# Designing a minibinder for Stage V sporulation protein G

The target is Stage V sporulation protein G from Rhodoblastus acidophilus.

Target sequence: MSQESQGATATLTVVSVEKVQKGRLIGLAVVEVEIDGIPTLMQGFKIMRLPYGGLSCELPCFRHPDGRWLPAVVLTEELTKAIADEVLTIFAAA

Starting binder: DELKEAVAKLLPEVYEELSRVEREYGAKGAEPEYNSSSGKLTIRIYLKDGRVVVGFPEADEVLRLMSKAKSKEKRRRIIRRMIERALRAAQ

The predicted pose of the binder on its target:
Amino acid sequence: MSQESQGATATLTVVSVEKVQKGRLIGLAVVEVEIDGIPTLMQGFKIMRLPYGGLSCELPCFRHPDGRWLPAVVLTEELTKAIADEVLTIFAAA
Amino acid sequence: DELKEAVAKLLPEVYEELSRVEREYGAKGAEPEYNSSSGKLTIRIYLKDGRVVVGFPEADEVLRLMSKAKSKEKRRRIIRRMIERALRAAQ
């Protein structure tokens, strides 16, 4: 009797974008992602200047005791892209 | 592959219906996106209040329903329902 699946939905809110200057790091963003009515606030998205021009938005990271930088969150490719696009759009407009 | 190609062929109909939704809801924008590597379809609706609704429909289920649709009106309803599910989840 299953009819069909409509997939998942996420609602993104870019809560803040802060301009900084530390080498290639030029911004920090806070994004709230709501899935099925449950919000999750993610802090530490990094806006980076690319060597040849352009900008990227990186997921929040943490430092492993062995010295590696690892993602603090792991998202699907599509959700990551949607967040990055919106963060960079807001950053560029500021 | 054939599934990914079939999903890509949905894009004009999805875009058309998203354009109608954009106008009806007064959204700032609405668009589909297709990832040819993964075969994944997403929809994005930019709301007036600054939120972005991102829907991740099950493309294979949409195609299955579309394959049974015998009229343009039924095809539009299938696509419209997919979009409206995402909007309801965002309320």

Every structure and binding outcome here comes from computation, not experiment.

## Design 1

The starting binder is the first template, the design to beat. Its Asn35, in strand 1, hydrogen-bonds to target Glu78, and its Gly50, in strand 3, grazes target Leu12 and Glu86. Are N35E and G50N together predicted to enhance affinity, reduce it or leave it alone?

They reduce it. Binder Asn50 meets target Ile90, but binder Glu35 has no lasting partner. Repulsion from target Glu78 is plausible, though either change could be responsible.

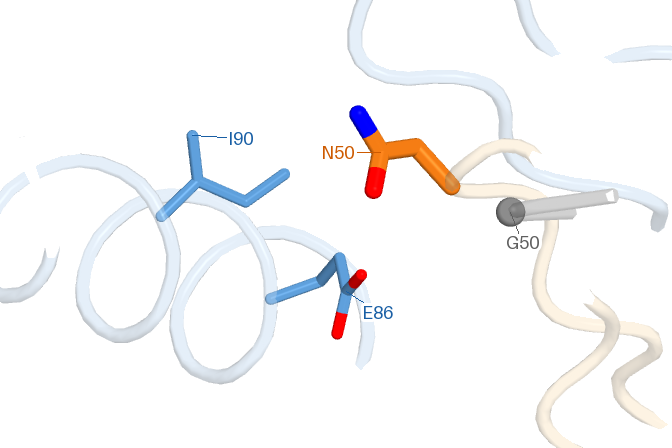
G50N beside target Glu86 and Ile90, with the old residue in gray, the new one in orange and the target's residues in blue. In every panel, a dashed line is a polar contact in that particular model; the text counts only contacts that most of the models share.

## Design 2

Binder Arg81, in helix 3, has no stable contact with the target. Would R81H be expected to disrupt binding?

Yes, predicted binding weakens. The histidine gains a hydrogen bond to target Glu4, so the contacts do not explain the loss.

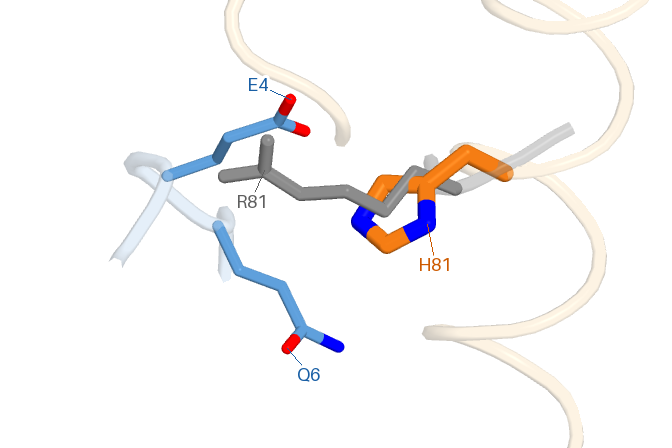
R81H with target Glu4 and Gln6.

## Design 3

Binder Ala90, in helix 3, just reaches target Thr11. Is A90H a predicted improvement over the template?

No, it is a step backward. The histidine gains no firmer contact, and binder Phe56 loses its packing against target Ala8 and Glu78. The added bulk may disturb how strand 3 sits.

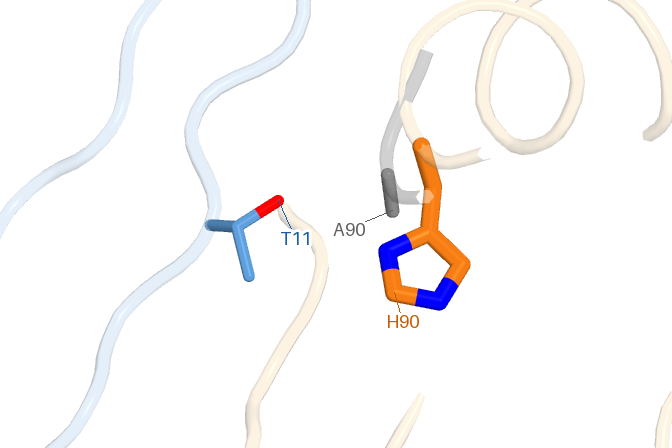
A90H next to target Thr11.

## Design 4

Binder Arg85, in helix 3, rests against target Gln6. Is the computed effect of R85D on affinity enhancing, neutral or detrimental?

Strongly detrimental. The aspartate holds no contact, the binder shifts, and its Asn35 and Thr42 let go of target Glu78. A short, acidic side chain probably suits this spot near target Glu4 poorly.

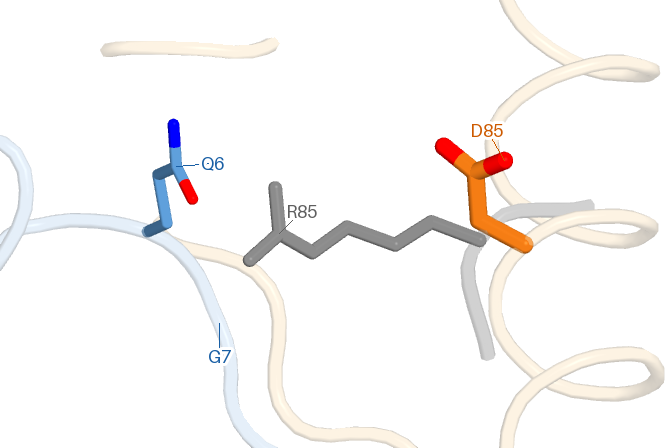
R85D with target Gln6 and Gly7.

## Design 5

Binder Pro57, in strand 3, brushes Gln6 in the target's N-terminal loop. Does the P57H variant retain less predicted affinity than the template?

No, it holds more, and becomes the template. The histidine hydrogen-bonds to target Ser5 and lies against Ser5 and Gly7, while binder Glu61 gains hydrogen bonds to target Ser5 and the Gln6 backbone. A polar ring seems to secure this loop in a way proline cannot.

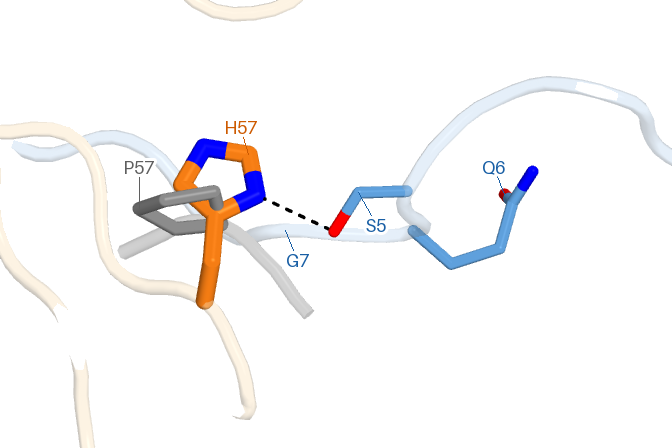
P57H alongside target Ser5, Gln6 and Gly7.

## Design 6

In this template, binder Arg81 leans on target Glu4. Is R81S modelled as affinity-enhancing, affinity-reducing or affinity-neutral?

About neutral, and it is not kept. Serine still touches target Glu4, and binder Met82 now meets target Ser5. A positive charge appears dispensable here.

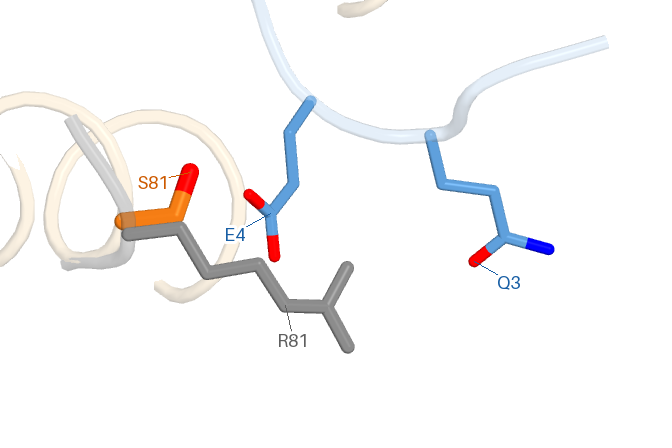
R81S with target Gln3 and Glu4.

## Design 7

Binder Val52, in strand 3, pairs its backbone with target Leu12 and packs against Leu12 and Glu86. Binder Ala89, in helix 3, touches target Thr9. Would V52A with A89H disrupt modelled binding?

Yes, it weakens. Both positions keep their partners, but binder Arg51 moves from target Thr11 to Thr13, and binder Glu61 loses its bond to target Gln6. Alanine may pack too thinly or histidine may crowd the strand; the two effects cannot be separated.

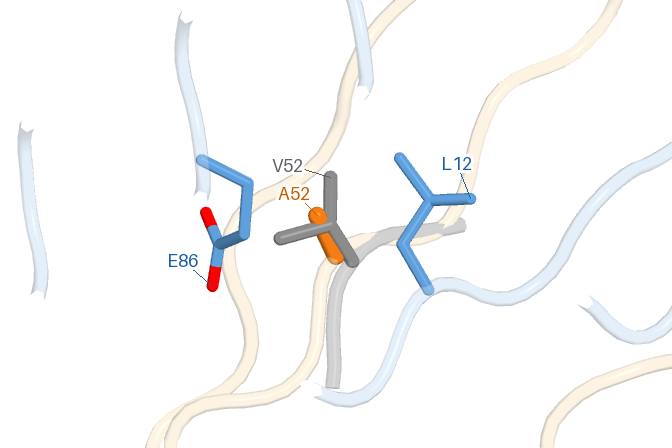
V52A against target Leu12 and Glu86.

## Design 8

Binder Gly50 sits at the fringe of target Leu12 and Glu86. Does G50L improve on the template's predicted binding?

No, it falls behind. Leucine makes no closer contact, and small gains and losses along the target's N-terminal loop offer no clear cause. The binder's backbone may need glycine's flexibility here.

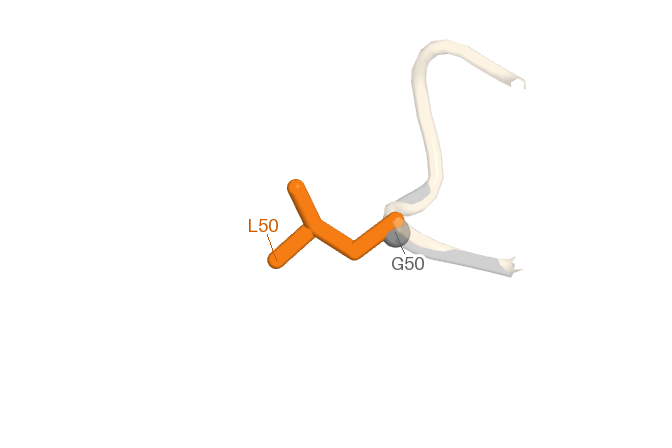
G50L, with no target residue near enough to be drawn.

## Design 9

In strand 2, binder Lys40 lies against target Glu78. Binder Arg44 forms a salt bridge with target Asp85, touches Ala82 and sits near the like-charged Lys81. How do K40L and R44N together affect computed affinity?

They are strongly detrimental. Leucine keeps the contact with target Glu78, but asparagine loses hold of the target helix. The missing salt bridge is the likeliest cause, although R44N is not tested alone.

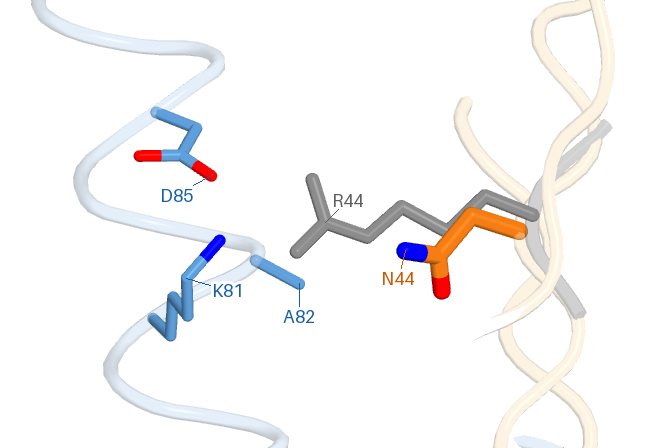
R44N facing target Lys81, Ala82 and Asp85.

## Design 10

Binder Asn35 now hydrogen-bonds to target Glu77 and Glu78, and binder His57 holds target Ser5 and Gly7. Does a variant with N35Y and H57S retain less predicted affinity?

No, it retains about the same, and the template stands. Tyrosine spreads over target Glu77, Glu78 and Lys81, while serine keeps the bond to target Ser5 but gives up histidine's packing. A gain and a loss may cancel.

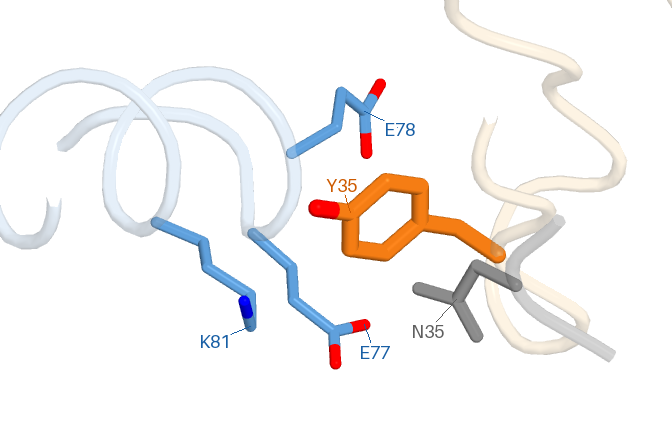
N35Y with target Glu77, Glu78 and Lys81.

## Design 11

Binder Gly55, in strand 3, skims target Ala8 and Thr9. Is G55P expected to raise affinity, lower it or be neutral?

It is roughly neutral and is not adopted. Proline touches the same residues just as lightly. Some neighbouring contacts lapse, including binder Val54 against target Leu12, at no evident cost.

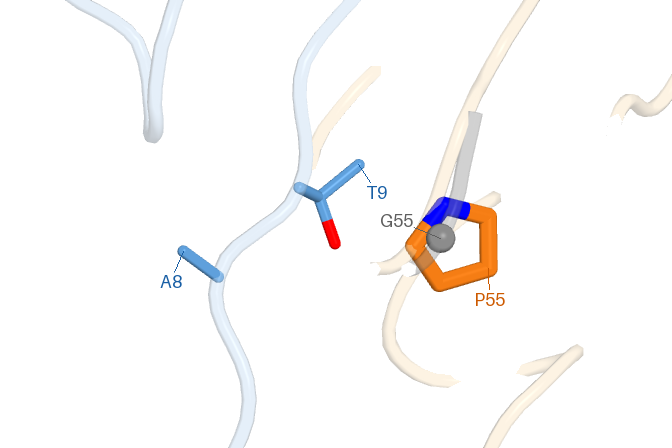
G55P beside target Ala8 and Thr9.

## Design 12

Binder Asn35 still bonds to target Glu77 and Glu78. Would N35F disrupt predicted binding?

No, it enhances it, and joins the template. The ring covers target Glu77, Glu78 and Lys81, and binder Ser37 gains a hydrogen bond to target Glu77. The carbon stems of these charged residues probably make a good bed for an aromatic ring, which also fits design 10.

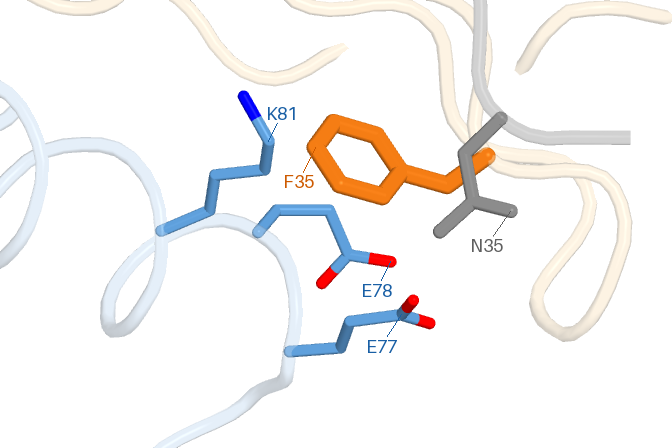
N35F with target Glu77, Glu78 and Lys81.

## Design 13

In strand 3, binder Arg51 touches target Thr11. Binder Phe56 pairs its backbone with target Ala8 and nestles among Ala10, Glu78 and Leu79. Are R51T and F56Y together a predicted improvement?

No, they are a large step backward. Threonine still meets target Thr11, but tyrosine trades target Ala10 and Leu79 for packing against Ala8. Its hydroxyl may be unwelcome in this largely nonpolar spot, though losing the arginine could also matter.

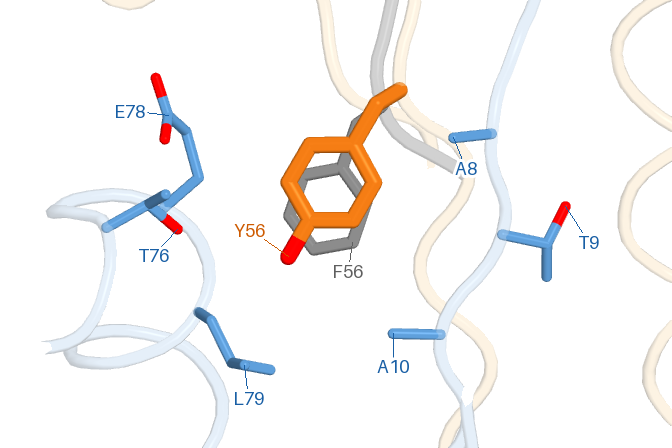
F56Y among target Ala8, Ala10, Glu78 and Leu79.

## Design 14

Binder Phe35 covers target Glu77, Glu78 and Lys81, while binder Arg44 bridges to target Asp85. Is F35N with R44M enhancing, neutral or detrimental to modelled affinity?

Detrimental by a wide margin. Asparagine regains its bonds to the two glutamates, but methionine finds no steady partner. Undoing design 12 probably explains part of the drop and the lost salt bridge the rest, echoing design 9.

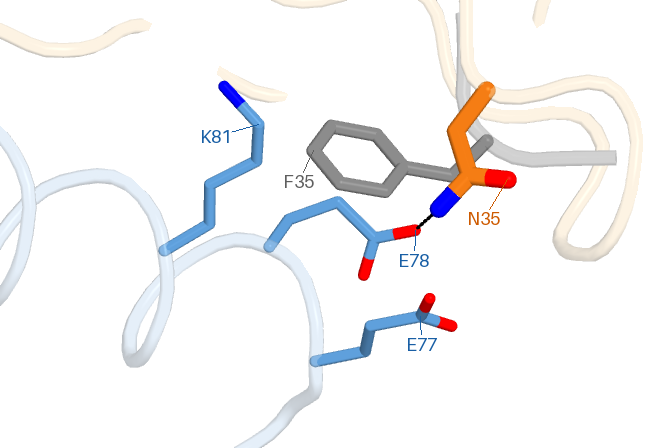
F35N near target Glu77, Glu78 and Lys81.

## Design 15

Binder Arg85 now hydrogen-bonds to the backbone of target Ser5 and Gly7. Does the R85L variant retain less computed affinity than the template?

Yes, it retains less. Leucine settles against target Gly7 and Thr9, but its side chain cannot donate hydrogen bonds. Together with design 4, this suggests that the loop prefers a long, positively charged donor.

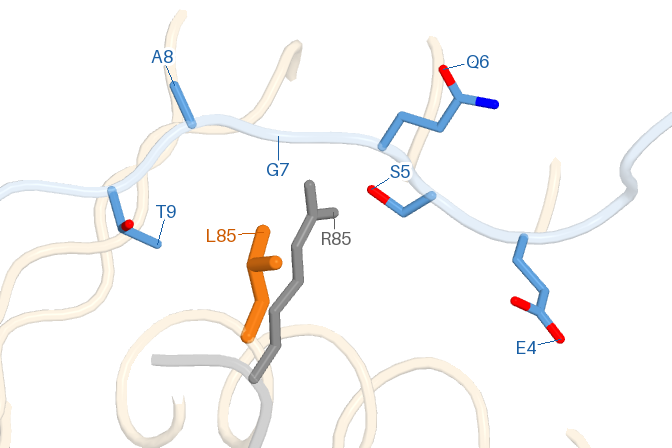
R85L along the target stretch from Glu4 to Thr9.

## Design 16

Binder Tyr15, in helix 1, makes no lasting target contact, while binder Phe56 sits among target Ala10, Glu78 and Leu79. Are Y15A and F56I together predicted to be affinity-enhancing, affinity-reducing or neutral?

Affinity-enhancing, and both enter the template. Isoleucine keeps the backbone bond to target Ala8 without the ring's packing, and the alanine stays out of the interface. Binder Arg85 gains a salt bridge with target Glu4, and binder His57 regains target Gly7. The loop may fit better, but neither change can be credited alone.

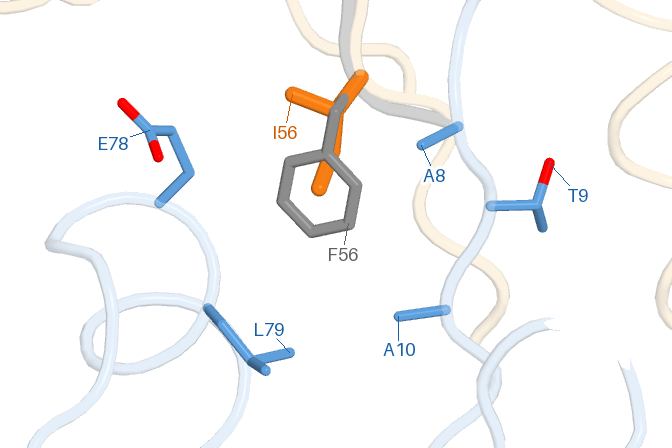
F56I with target Ala8, Ala10, Glu78 and Leu79.

## Design 17

Binder Arg88, in helix 3, has only a glancing contact with target Glu4. Would R88N disrupt binding in the model?

No, predicted binding looks undisturbed, and the template stays. Asparagine makes no steady contact, so the arginine probably contributes little.

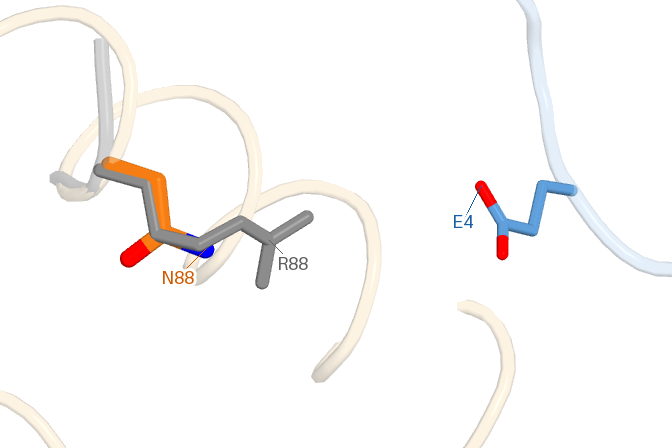
R88N with target Glu4.

## Design 18

Binder Glu31, in strand 1, has no regular target partner, and binder Gly55 lightly touches target Ala8 and Thr9. Do E31I and G55N improve predicted binding?

No, the variant is on par and is not kept. Isoleucine stays clear of the target and asparagine hydrogen-bonds to target Thr9. Binder Glu61 loses its bonds to target Ser5 and Gln6, perhaps offsetting that gain.

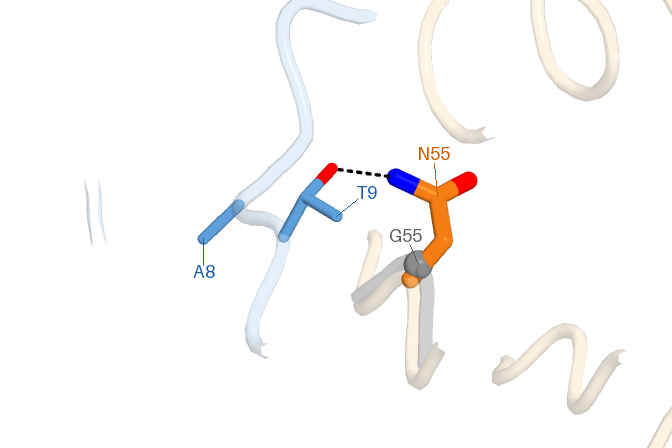
G55N next to target Ala8 and Thr9.

## What does this target want from a binder?

The best binder is design 16, which carries Y15A, N35F, F56I and P57H. It is predicted to bind far better than the start, with a confidently modelled interface.

Its sequence: DELKEAVAKLLPEVAEELSRVEREYGAKGAEPEYFSSSGKLTIRIYLKDGRVVVGIHEADEVLRLMSKAKSKEKRRRIIRRMIERALRAAQ

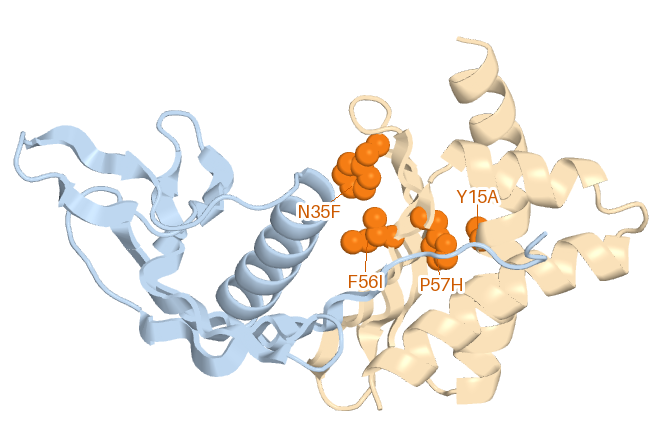
The whole final complex, with the target in pale blue, the binder in pale orange and the side chains that differ from the start as orange spheres.

The predictions favor a binder that holds three parts of the target. Along the target's strand, binder Val52, Val54 and Ile56 pair their backbones with target Leu12, Ala10 and Ala8. Branched nonpolar side chains appear to suit these positions. Alanine at 52 and tyrosine at 56 look risky, though each is seen only alongside another change.

On the target's helix, the predictions favor phenylalanine at binder position 35, lying across target Glu77, Glu78 and Lys81. They also point to keeping binder Arg44 for its salt bridge with target Asp85, since both paired changes that remove it fare far worse.

At the target's N-terminal loop, they favor side chains that can hydrogen-bond: binder His57, supported by Glu61, and binder Arg85, which reaches both the loop's backbone and target Glu4.

The predictions argue against aspartate or leucine at binder position 85, leucine in place of Gly50, and histidine at 81 or 90. An acidic residue at 35 is also suspect, whereas binder positions 55 and 88 tolerate the changes tried.